Mutating a minibinder against an insect hexosyltransferase

The surface this binder covered was a largely helical patch of a hexosyltransferase from Endopterygota, with a strand running alongside. It offered aliphatic and aromatic side chains next to a pair of acidic ones.

Target sequence: VALAFVLGAPPASLRPAIDAEDSLYGDLIVGRSIDSYSNLTLKTLSMLEWADTYCPRAPRLLKTDDDMFINVPRLLKFATAPNRVNATKTIWGKVVKKSLPKRTTKSKYYVSPLQFPGKVFPDFATGPAYLVSGDAVRLLLGAAGGERYLRLEDVFVTGVLAARLKISRVHSAEFYNRKVAPHPCAVQRGIAIHMVRYHEQFDLWRKLLDGKTKCAS

The 65-residue starting binder: MTRAERRERRRRRRERAERRANALFARMGLPMRVEFDTRPADEDDDGEDAILIVRIRIIPDDEAQ

The predicted pose of the binder on its target:
């Protein structure tokens, strides 16, 4: 099973885990967005196009923001588990249900009725990180041109487009998608954890890899 | 495959990815285009399975005006 990453994370902190995985799959990708625009929807669509062009046969694609800690060994175990390894038309992540559009222009998450006229968002996986089955990448790209642009990336891609295409959104508790203490025991069972700074990511990787931290069992 | 041939293949794939993303933006009616800048993460490991650093720039499309 092959896995492709579309990341904004520094490649050096991930290189040892990527090297161990690369011998099996050969198409692992580390991406970084440096665009100054706050156009997350466009950045994600661009990353999907890039991945579809460079790794069209990759079975899984991880979308992540650049301030996320990704537990790569756990992600690989998650993606290759027997109940998930052959899944199609699926997005795994922290799924939000029955979320309402913010209609006050005072909210940074404001969504106009023009962008989304409905009263309730479709179920969506929150945008810090989510895992996409590879077959869904091209489907999502094909549908994007026929939908009204929505400034909330995760609602647009994993909500609006995924719902139209009948792509499953499966809640997975391993996607914390929130800040926790940068301690190995707080993160050891998670896949995606919100971190603010690169030095926190590096220290956390070092502590996870050196095997010295014992956690309550 | 030689180093020069690998660079040319990466250039062609980068240009194809740009054309496809920009066609998508055009279909969505967005006055933006994308440029990719792709290079190996390790300049000594630039084979077909090398890790690539991809920079994504989303910029105004002056020709869309």
């Amino acid at each position: 099973v092959a896995l492709a990453f579309v990341l904004g994370a520094p490649p050096a902190s991930l290189r040892p885990a990527i090297d161990a995985e690369d011998s099996l799959y050969g198409d692992l990708i580390v991406g970084r967005s440096i665009d100054s625009y706050s156009n997350l929807t466009l950045k994600t669509l661009s990353m999907l196009e890039w991945a579809d062009t460079y790794c069209p046969r990759a079975p899984r694609l991880l979308k992540t923001d650049d301030d996320m800690f990704i537990n790569v060994p756990r992600l690989l175990k998650f993606a290759t588990a027997p109940n998930r390894v052959n899944a199609t038309k699926t997005i795994w992540g922290k799924v939000v249900k029955k979320s309402l559009p913010k209609r006050t222009t005072k909210s940074k998450y404001y969504v106009s009725p023009l962008q989304f006229p409905g009263k309730v968002f479709p179920d969506f996986a929150t945008g810090p990180a989510y895992l996409v089955s590879g077959d869904a990448v091209r489907l999502l790209l094909g549908a994007a041109g026929g939908e009204r642009y929505l400034r909330l990336e995760d609602v647009f891609v994993t909500g609006v487009l995924a719902a139209r295409l009948k792509i499953s959104r499966v809640h997975s508790a391993e996607f914390y998608n929130r800040k926790v203490a940068p301690h190995p025991c707080a993160v050891q069972r998670g896949i995606a954890i919100h971190m603010v700074r690169y030095h926190e990511q590096f220290d956390l990787w070092r502590k996870l890899l050196d095997g010295k931290t014992k956690c309550a069992s | 495959m030689t180093r020069a041939e690998r660079r040319e293949r990466r250039r062609r794939r980068r240009e194809r990815a740009e054309r496809r993303a920009n066609a998508l933006f055009a279909r969505m009616g967005l006055p933006m285009r994308v440029e990719f800048d792709t290079r190996p993460a390790d300049e000594d490991d630039d084979g077909e399975d090398a890790i690539l650093i991809v920079r994504i720039r989303i910029i105004p499309d002056d020709e869309a005006q």

All structures, and all judgments of whether a mutation helped, hurt or preserved binding, were computed rather than measured.

In the starting model, the binder's helix ran from the target's Tyr54 and Trp50, past Glu49 and Asp52, to a hydrophobic patch around Leu45, Ala144 and Phe156. Two binder strands covered the adjoining surface, the second meeting the target's strand at Arg32. A script chose the mutations, building each candidate on the best design so far, the current lead.

Computationally, the candidate carrying arginine 20 to histidine and leucine 52 to glutamate bound less well than the starting design. The binder's Arg20 had made salt bridges to the target's Glu49 and Asp52 and a hydrogen bond to Thr53, while its Leu52 lay against the target's Trp50 and Tyr54. No reliable pose emerged. Losing the charge pairing or putting a carboxylate against aromatic rings could each have been responsible.

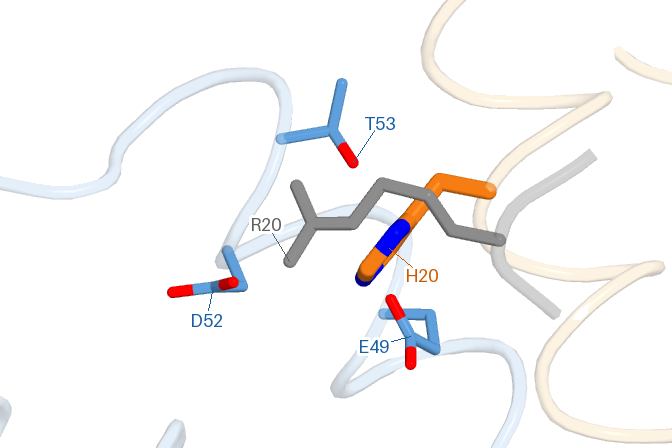
Arginine 20 to histidine near the target's Glu49, Asp52 and Thr53, with the old side chain gray, the new one orange and target residues blue. In every panel, a dashed line is a polar contact in that particular model; the text counts only contacts that most of the models share.

The pairing of methionine 28 to threonine with isoleucine 56 to glutamine was predicted to fall far short of the current lead. Met28 had rested on the target's Leu45, Ala144 and Phe156, and Ile56 on the target's Met47. The candidate could not be placed with confidence, plausibly because both hydrophobic contacts had been handed to polar side chains.

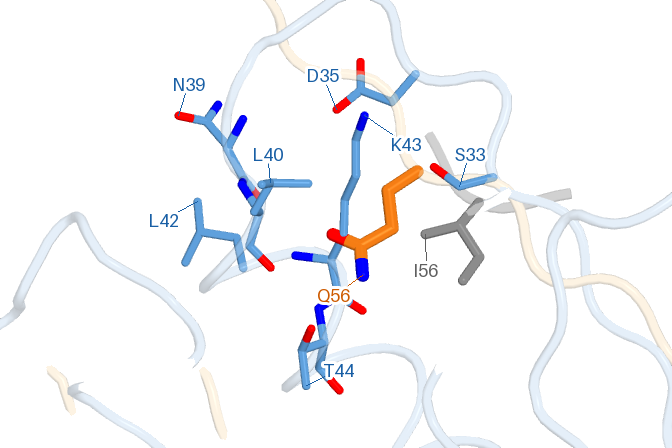
Isoleucine 56 to glutamine, with target residues including Ser33, Leu42 and Lys43.

The expected effect on affinity of valine 34 to isoleucine with phenylalanine 36 to valine was severely detrimental. The binder's Val34 had only grazed the target's Ser46, whereas its Phe36 lay against both Ser46 and Trp50. Loss of the ring seemed the likelier cause, but the new pose was uncertain and neither mutation was tried alone.

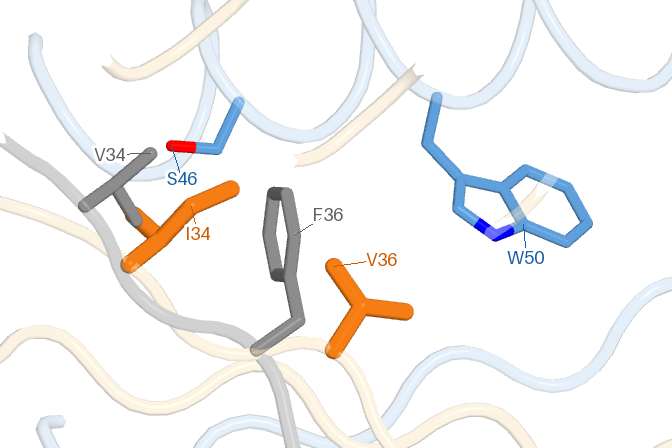
Phenylalanine 36 to valine and valine 34 to isoleucine beside the target's Ser46 and Trp50.

Leucine 24 to alanine and isoleucine 53 to valine were evaluated together, and the prediction was strongly unfavorable. Leu24 had sat against the target's Leu45 and Ala144, while Ile53 just brushed the target's Val30. Both mutations removed carbon, and alanine may have left a gap over the hydrophobic patch, though there was no dependable pose to check.

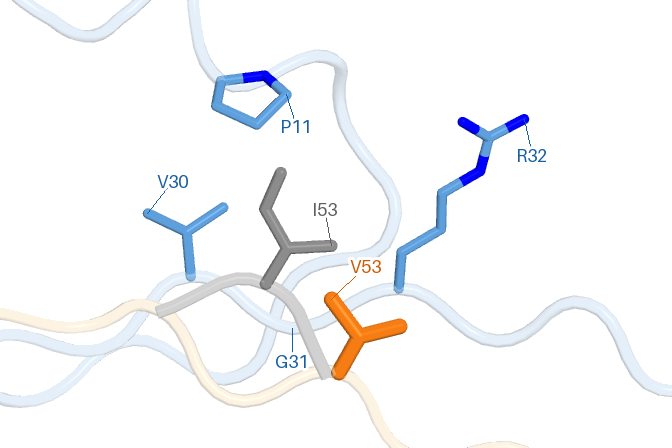
Isoleucine 53 to valine near the target's Pro11, Val30, Gly31 and Arg32.

Phenylalanine 25 to tyrosine was predicted to weaken affinity greatly. The original ring had contacted the target's Leu42, and adding a hydroxyl was enough to leave the binder's placement uncertain. Presumably the site lacked either room or a hydrogen-bonding partner for the oxygen.

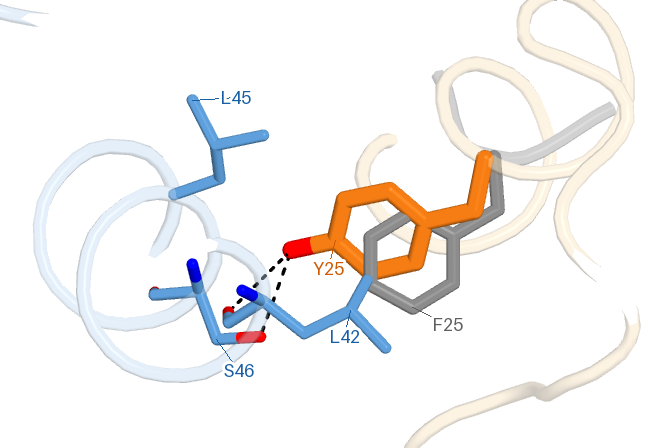
Phenylalanine 25 to tyrosine beside the target's Leu42, Leu45 and Ser46.

For methionine 28 to glutamine, the calculation gave much weaker binding and no trustworthy pose. Glutamine has roughly methionine's reach but ends in a polar amide. This single change therefore suggested that the target's Leu45, Ala144 and Phe156 called for a nonpolar partner, and that length alone would not do.

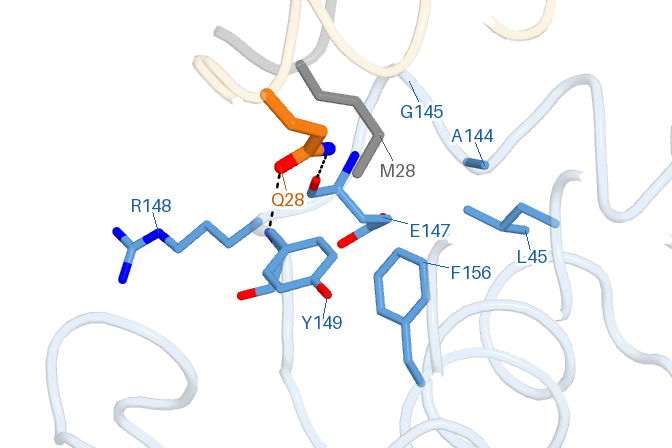
Methionine 28 to glutamine, with target residues including Leu45, Ala144, Tyr149 and Phe156.

In the modelling, the binder carrying arginine 10 to glutamate and isoleucine 56 to lysine bound far less well than the current lead. Arg10 had shared a backbone hydrogen bond with the target's Tyr54, and Ile56 had leaned on the target's Met47. Burying a lysine there could be costly, but with an unresolved pose and a simultaneous charge reversal, the blame could not be assigned.

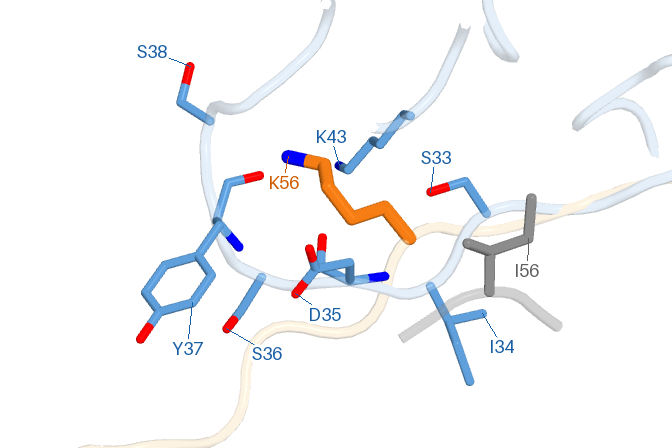
Isoleucine 56 to lysine near the target's Ser33 through Ser38 and Lys43.

Valine 54 to threonine was predicted to outperform the current lead, and was carried forward. Val54 had touched the target's Trp50 and paired its backbone with the target's Arg32, whereas threonine, similar in shape but polar, only skimmed Arg32 and Ile34. The binder shifted so that its Ile53 took over the backbone bond. Its Arg14 gained packing against the target's Trp50 and its Arg20 against Asp52, while its Leu52 left Tyr54. The benefit may have come from this reseating.

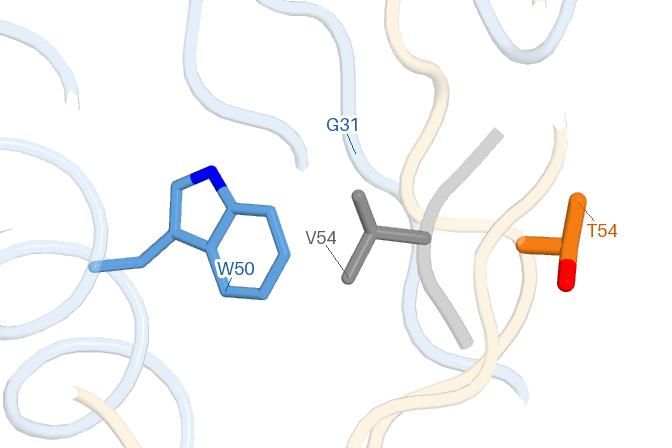
Valine 54 to threonine beside the target's Gly31 and Trp50.

The computed effect of threonine 54 to isoleucine was strongly detrimental. Isoleucine recovered valine's contacts with the target's Arg32 and Trp50, but the pose moved again. The binder's Ile53 lost its hold on those same residues, and its Arg20 stopped packing against the target's Asp52. With both aliphatic residues trailing threonine, a small polar side chain seemed to suit this position.

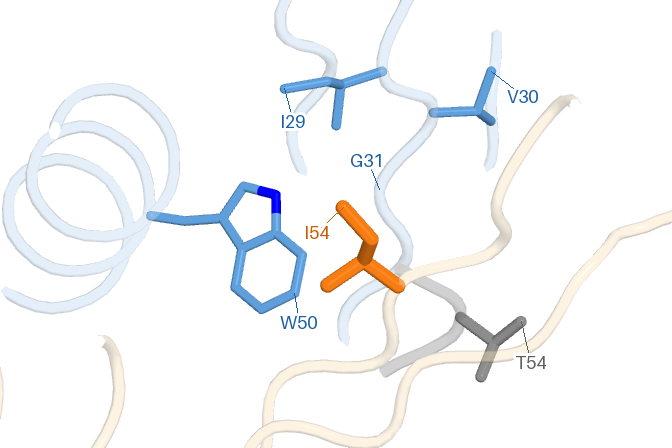
Threonine 54 to isoleucine near the target's Ile29, Val30, Gly31 and Trp50.

Arginine 39 to asparagine was assessed, and the predicted effect on binding was unfavorable. Neither residue kept a steady contact with the target, yet the binder moved. Its Thr38 and Ile53 came off the target's Trp50, and the backbone bond from Ile53 to the target's Arg32 broke. New contacts from the binder's Leu52 and Thr54 apparently did not compensate.

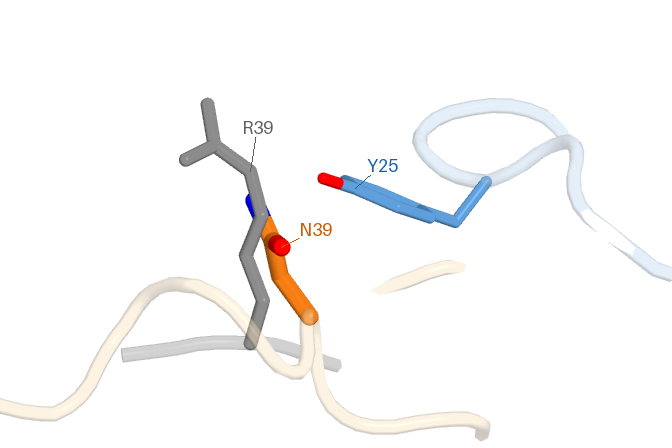
Arginine 39 to asparagine, shown with the target's Tyr25.

Methionine 28 to glutamine combined with isoleucine 51 to tyrosine was expected to reduce affinity sharply. In the current lead, Met28 reached the target's Gly145 and Tyr149 as well as its earlier partners, and Ile51 lay on the target's Trp50 and Tyr54. No convincing pose was found. Glutamine had already been damaging alone, so little could be learned about the tyrosine.

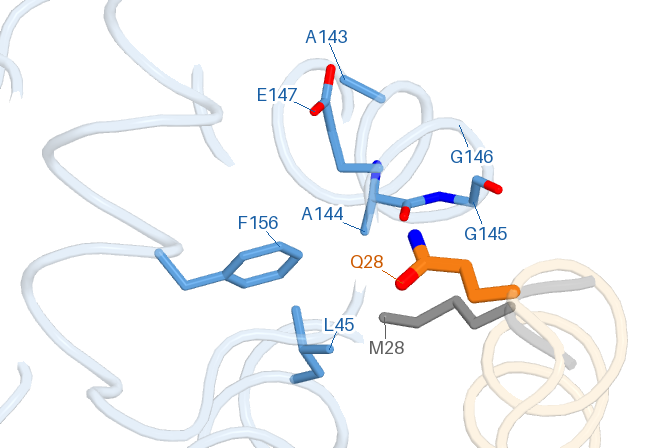
Methionine 28 to glutamine, with target residues including Leu45, Ala144, Gly145 and Phe156.

For arginine 16 to leucine, computed binding was essentially unaltered, and the mutation was not kept. Both side chains rested on the target's Thr53, suggesting that this contact needed some aliphatic surface but no charge.

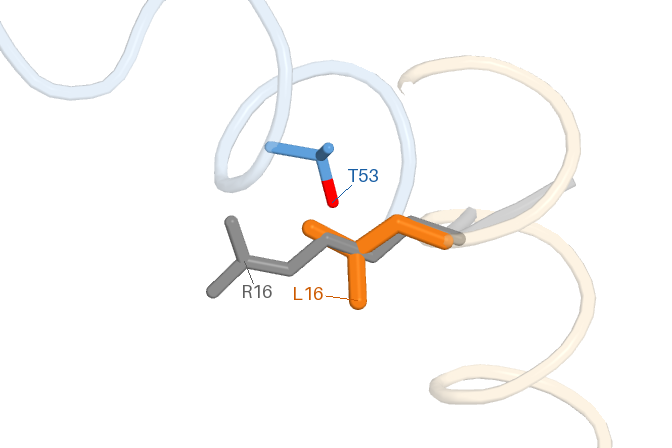
Arginine 16 to leucine beside the target's Thr53.

Computationally, the binder carrying aspartate 42 to asparagine bound better than the current lead, and replaced it. This loop position made no lasting target contact in either form, so removing its charge presumably acted indirectly. The binder's Thr38 gained a hydrogen bond to the target's Trp50 and contact with Tyr54, and its Leu52 paired backbones with the target's Val30. In exchange, the binder's Arg14, Met28 and Ile53 gave up their links to the target's Trp50, Gly145 and Arg32, respectively.

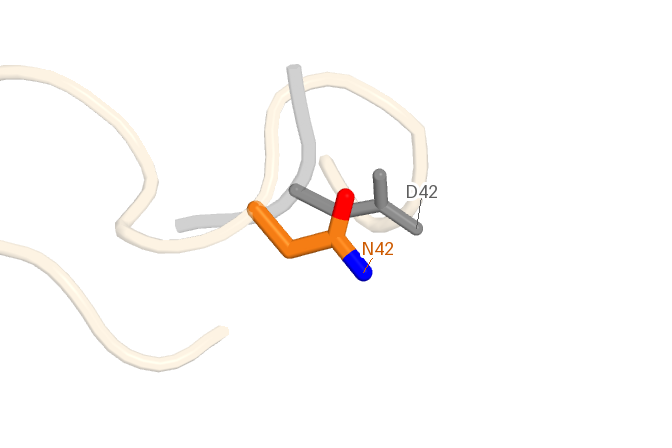
Aspartate 42 to asparagine, with no target residue near enough to draw.

Arginine 55 to aspartate was predicted to underperform the current lead. Arg55 had sat near the target's Arg32, so reversing its charge might have looked attractive, but it had also lain against the target's Ile34. Aspartate lost that contact and scarcely reached Arg32, while the binder's Thr38 lost its hydrogen bond to the target's Trp50. Packing may have mattered more here than relief of repulsion.

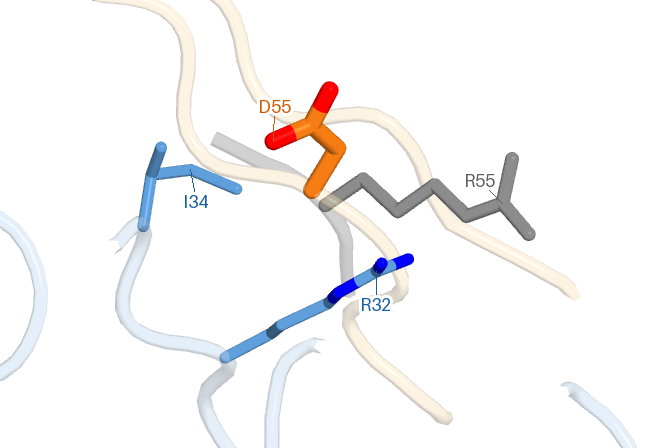
Arginine 55 to aspartate beside the target's Arg32 and Ile34.

The modelled effect of arginine 27 to alanine on affinity was detrimental. Either residue only grazed the target's Gly145, so local contacts did not explain it. Farther off, despite some new packing, the binder's Thr38 and Leu52 lost their hydrogen bonds to the target's Trp50 and Val30.

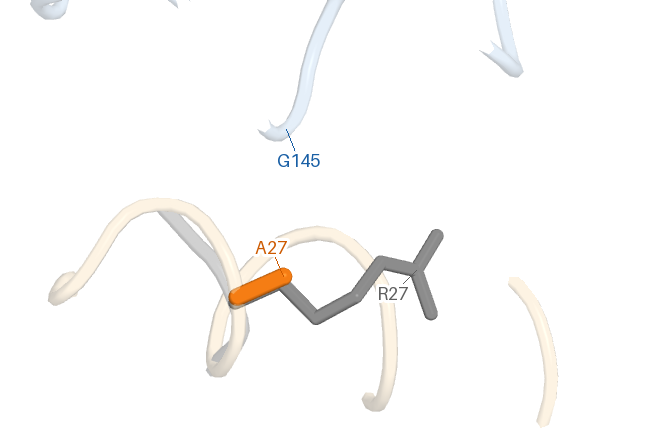
Arginine 27 to alanine near the target's Gly145.

Proline 60 to isoleucine was evaluated, and the computed verdict was strongly unfavorable. Proline had lightly touched the target's Tyr37, and isoleucine held no stable contact. Amid other rearrangements, the binder's Leu30 left the target's Leu42, and its Thr38 lost the bond to Trp50 and contact with Tyr54. Proline's rigidity may have helped shape the binder's strand.

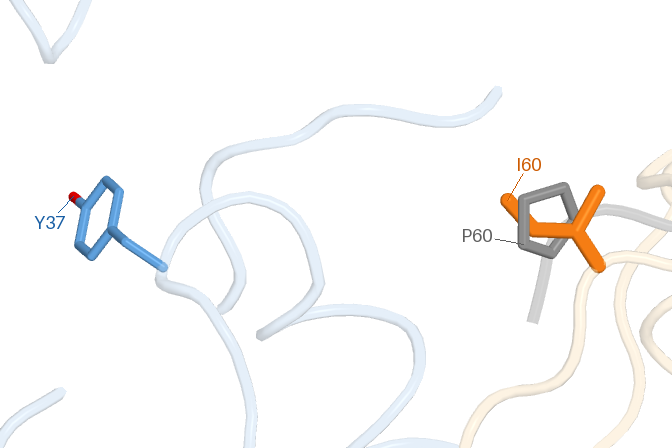
Proline 60 to isoleucine near the target's Tyr37.

Arginine 14 to aspartate with leucine 30 to valine was predicted to improve affinity, and both were kept. Asp14 hydrogen-bonded to the target's Tyr54 in place of arginine's backbone bond, and the binder's Arg10 regained its own backbone bond there. The binder's smaller Val30 retained the target's Leu42 but let go of Tyr149, and its Thr54 lost a hydrogen bond to the target's Trp50. Better bonding around Tyr54 was a possible explanation, though neither mutation was isolated.

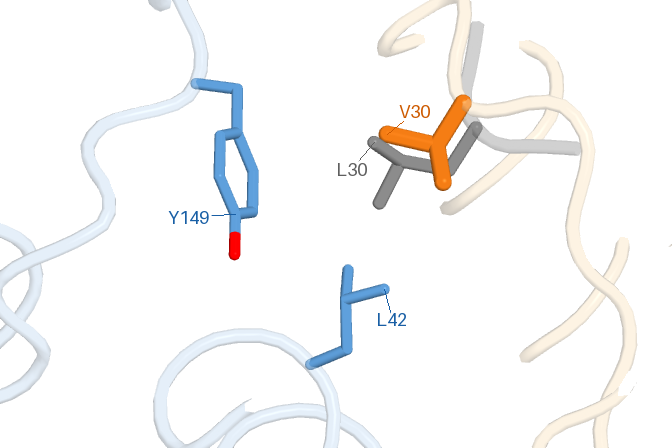
Leucine 30 to valine beside the target's Leu42 and Tyr149.

That candidate was the best overall, with predicted binding far better than at the start. It combined arginine 14 to aspartate, leucine 30 to valine, aspartate 42 to asparagine and valine 54 to threonine, and its interface was modelled with confidence.

Final sequence: MTRAERRERRRRRDERAERRANALFARMGVPMRVEFDTRPANEDDDGEDAILITRIRIIPDDEAQ

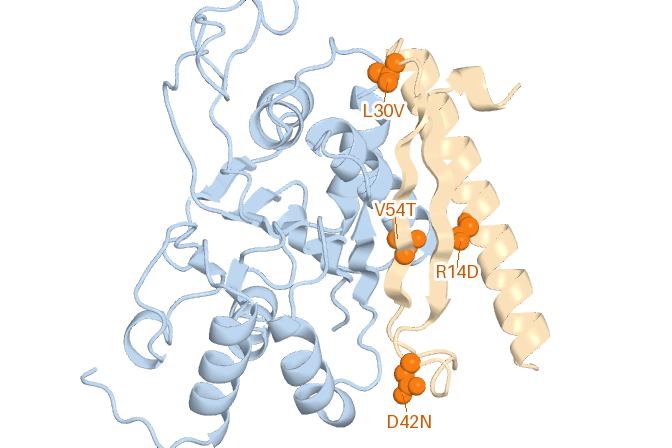
The final complex, with the target pale blue, the binder pale orange and side chains that differ from the start as orange spheres.

Taken together, the predictions favored a hydrophobic center. The binder's Leu24 and Met28 covered the target's Leu45 and Ala144, its Phe25 met Leu42, its Phe36 met Trp50, and its Ile56 met Met47. Polar or smaller replacements fared badly, although only positions 25 and 28 were changed alone. Beside this center they favored keeping the binder's Arg20 opposite the target's Glu49 and Asp52, again on the evidence of a paired change, while binder position 16 accepted arginine or leucine.

Around the edges, the favored design offered hydrogen bonds from its Asp14 and Thr38 to the target's Tyr54 and Trp50. Its Leu52, Thr54 and Ile56 finally paired backbones with the target's Val30, Arg32 and Ile34. Within the binder, the predictions preferred threonine at 54 and neutral asparagine at 42, and argued against aspartate at 55. They also cautioned against treating Arg27, Arg39 or Pro60 as expendable merely because these made little or no contact with the target.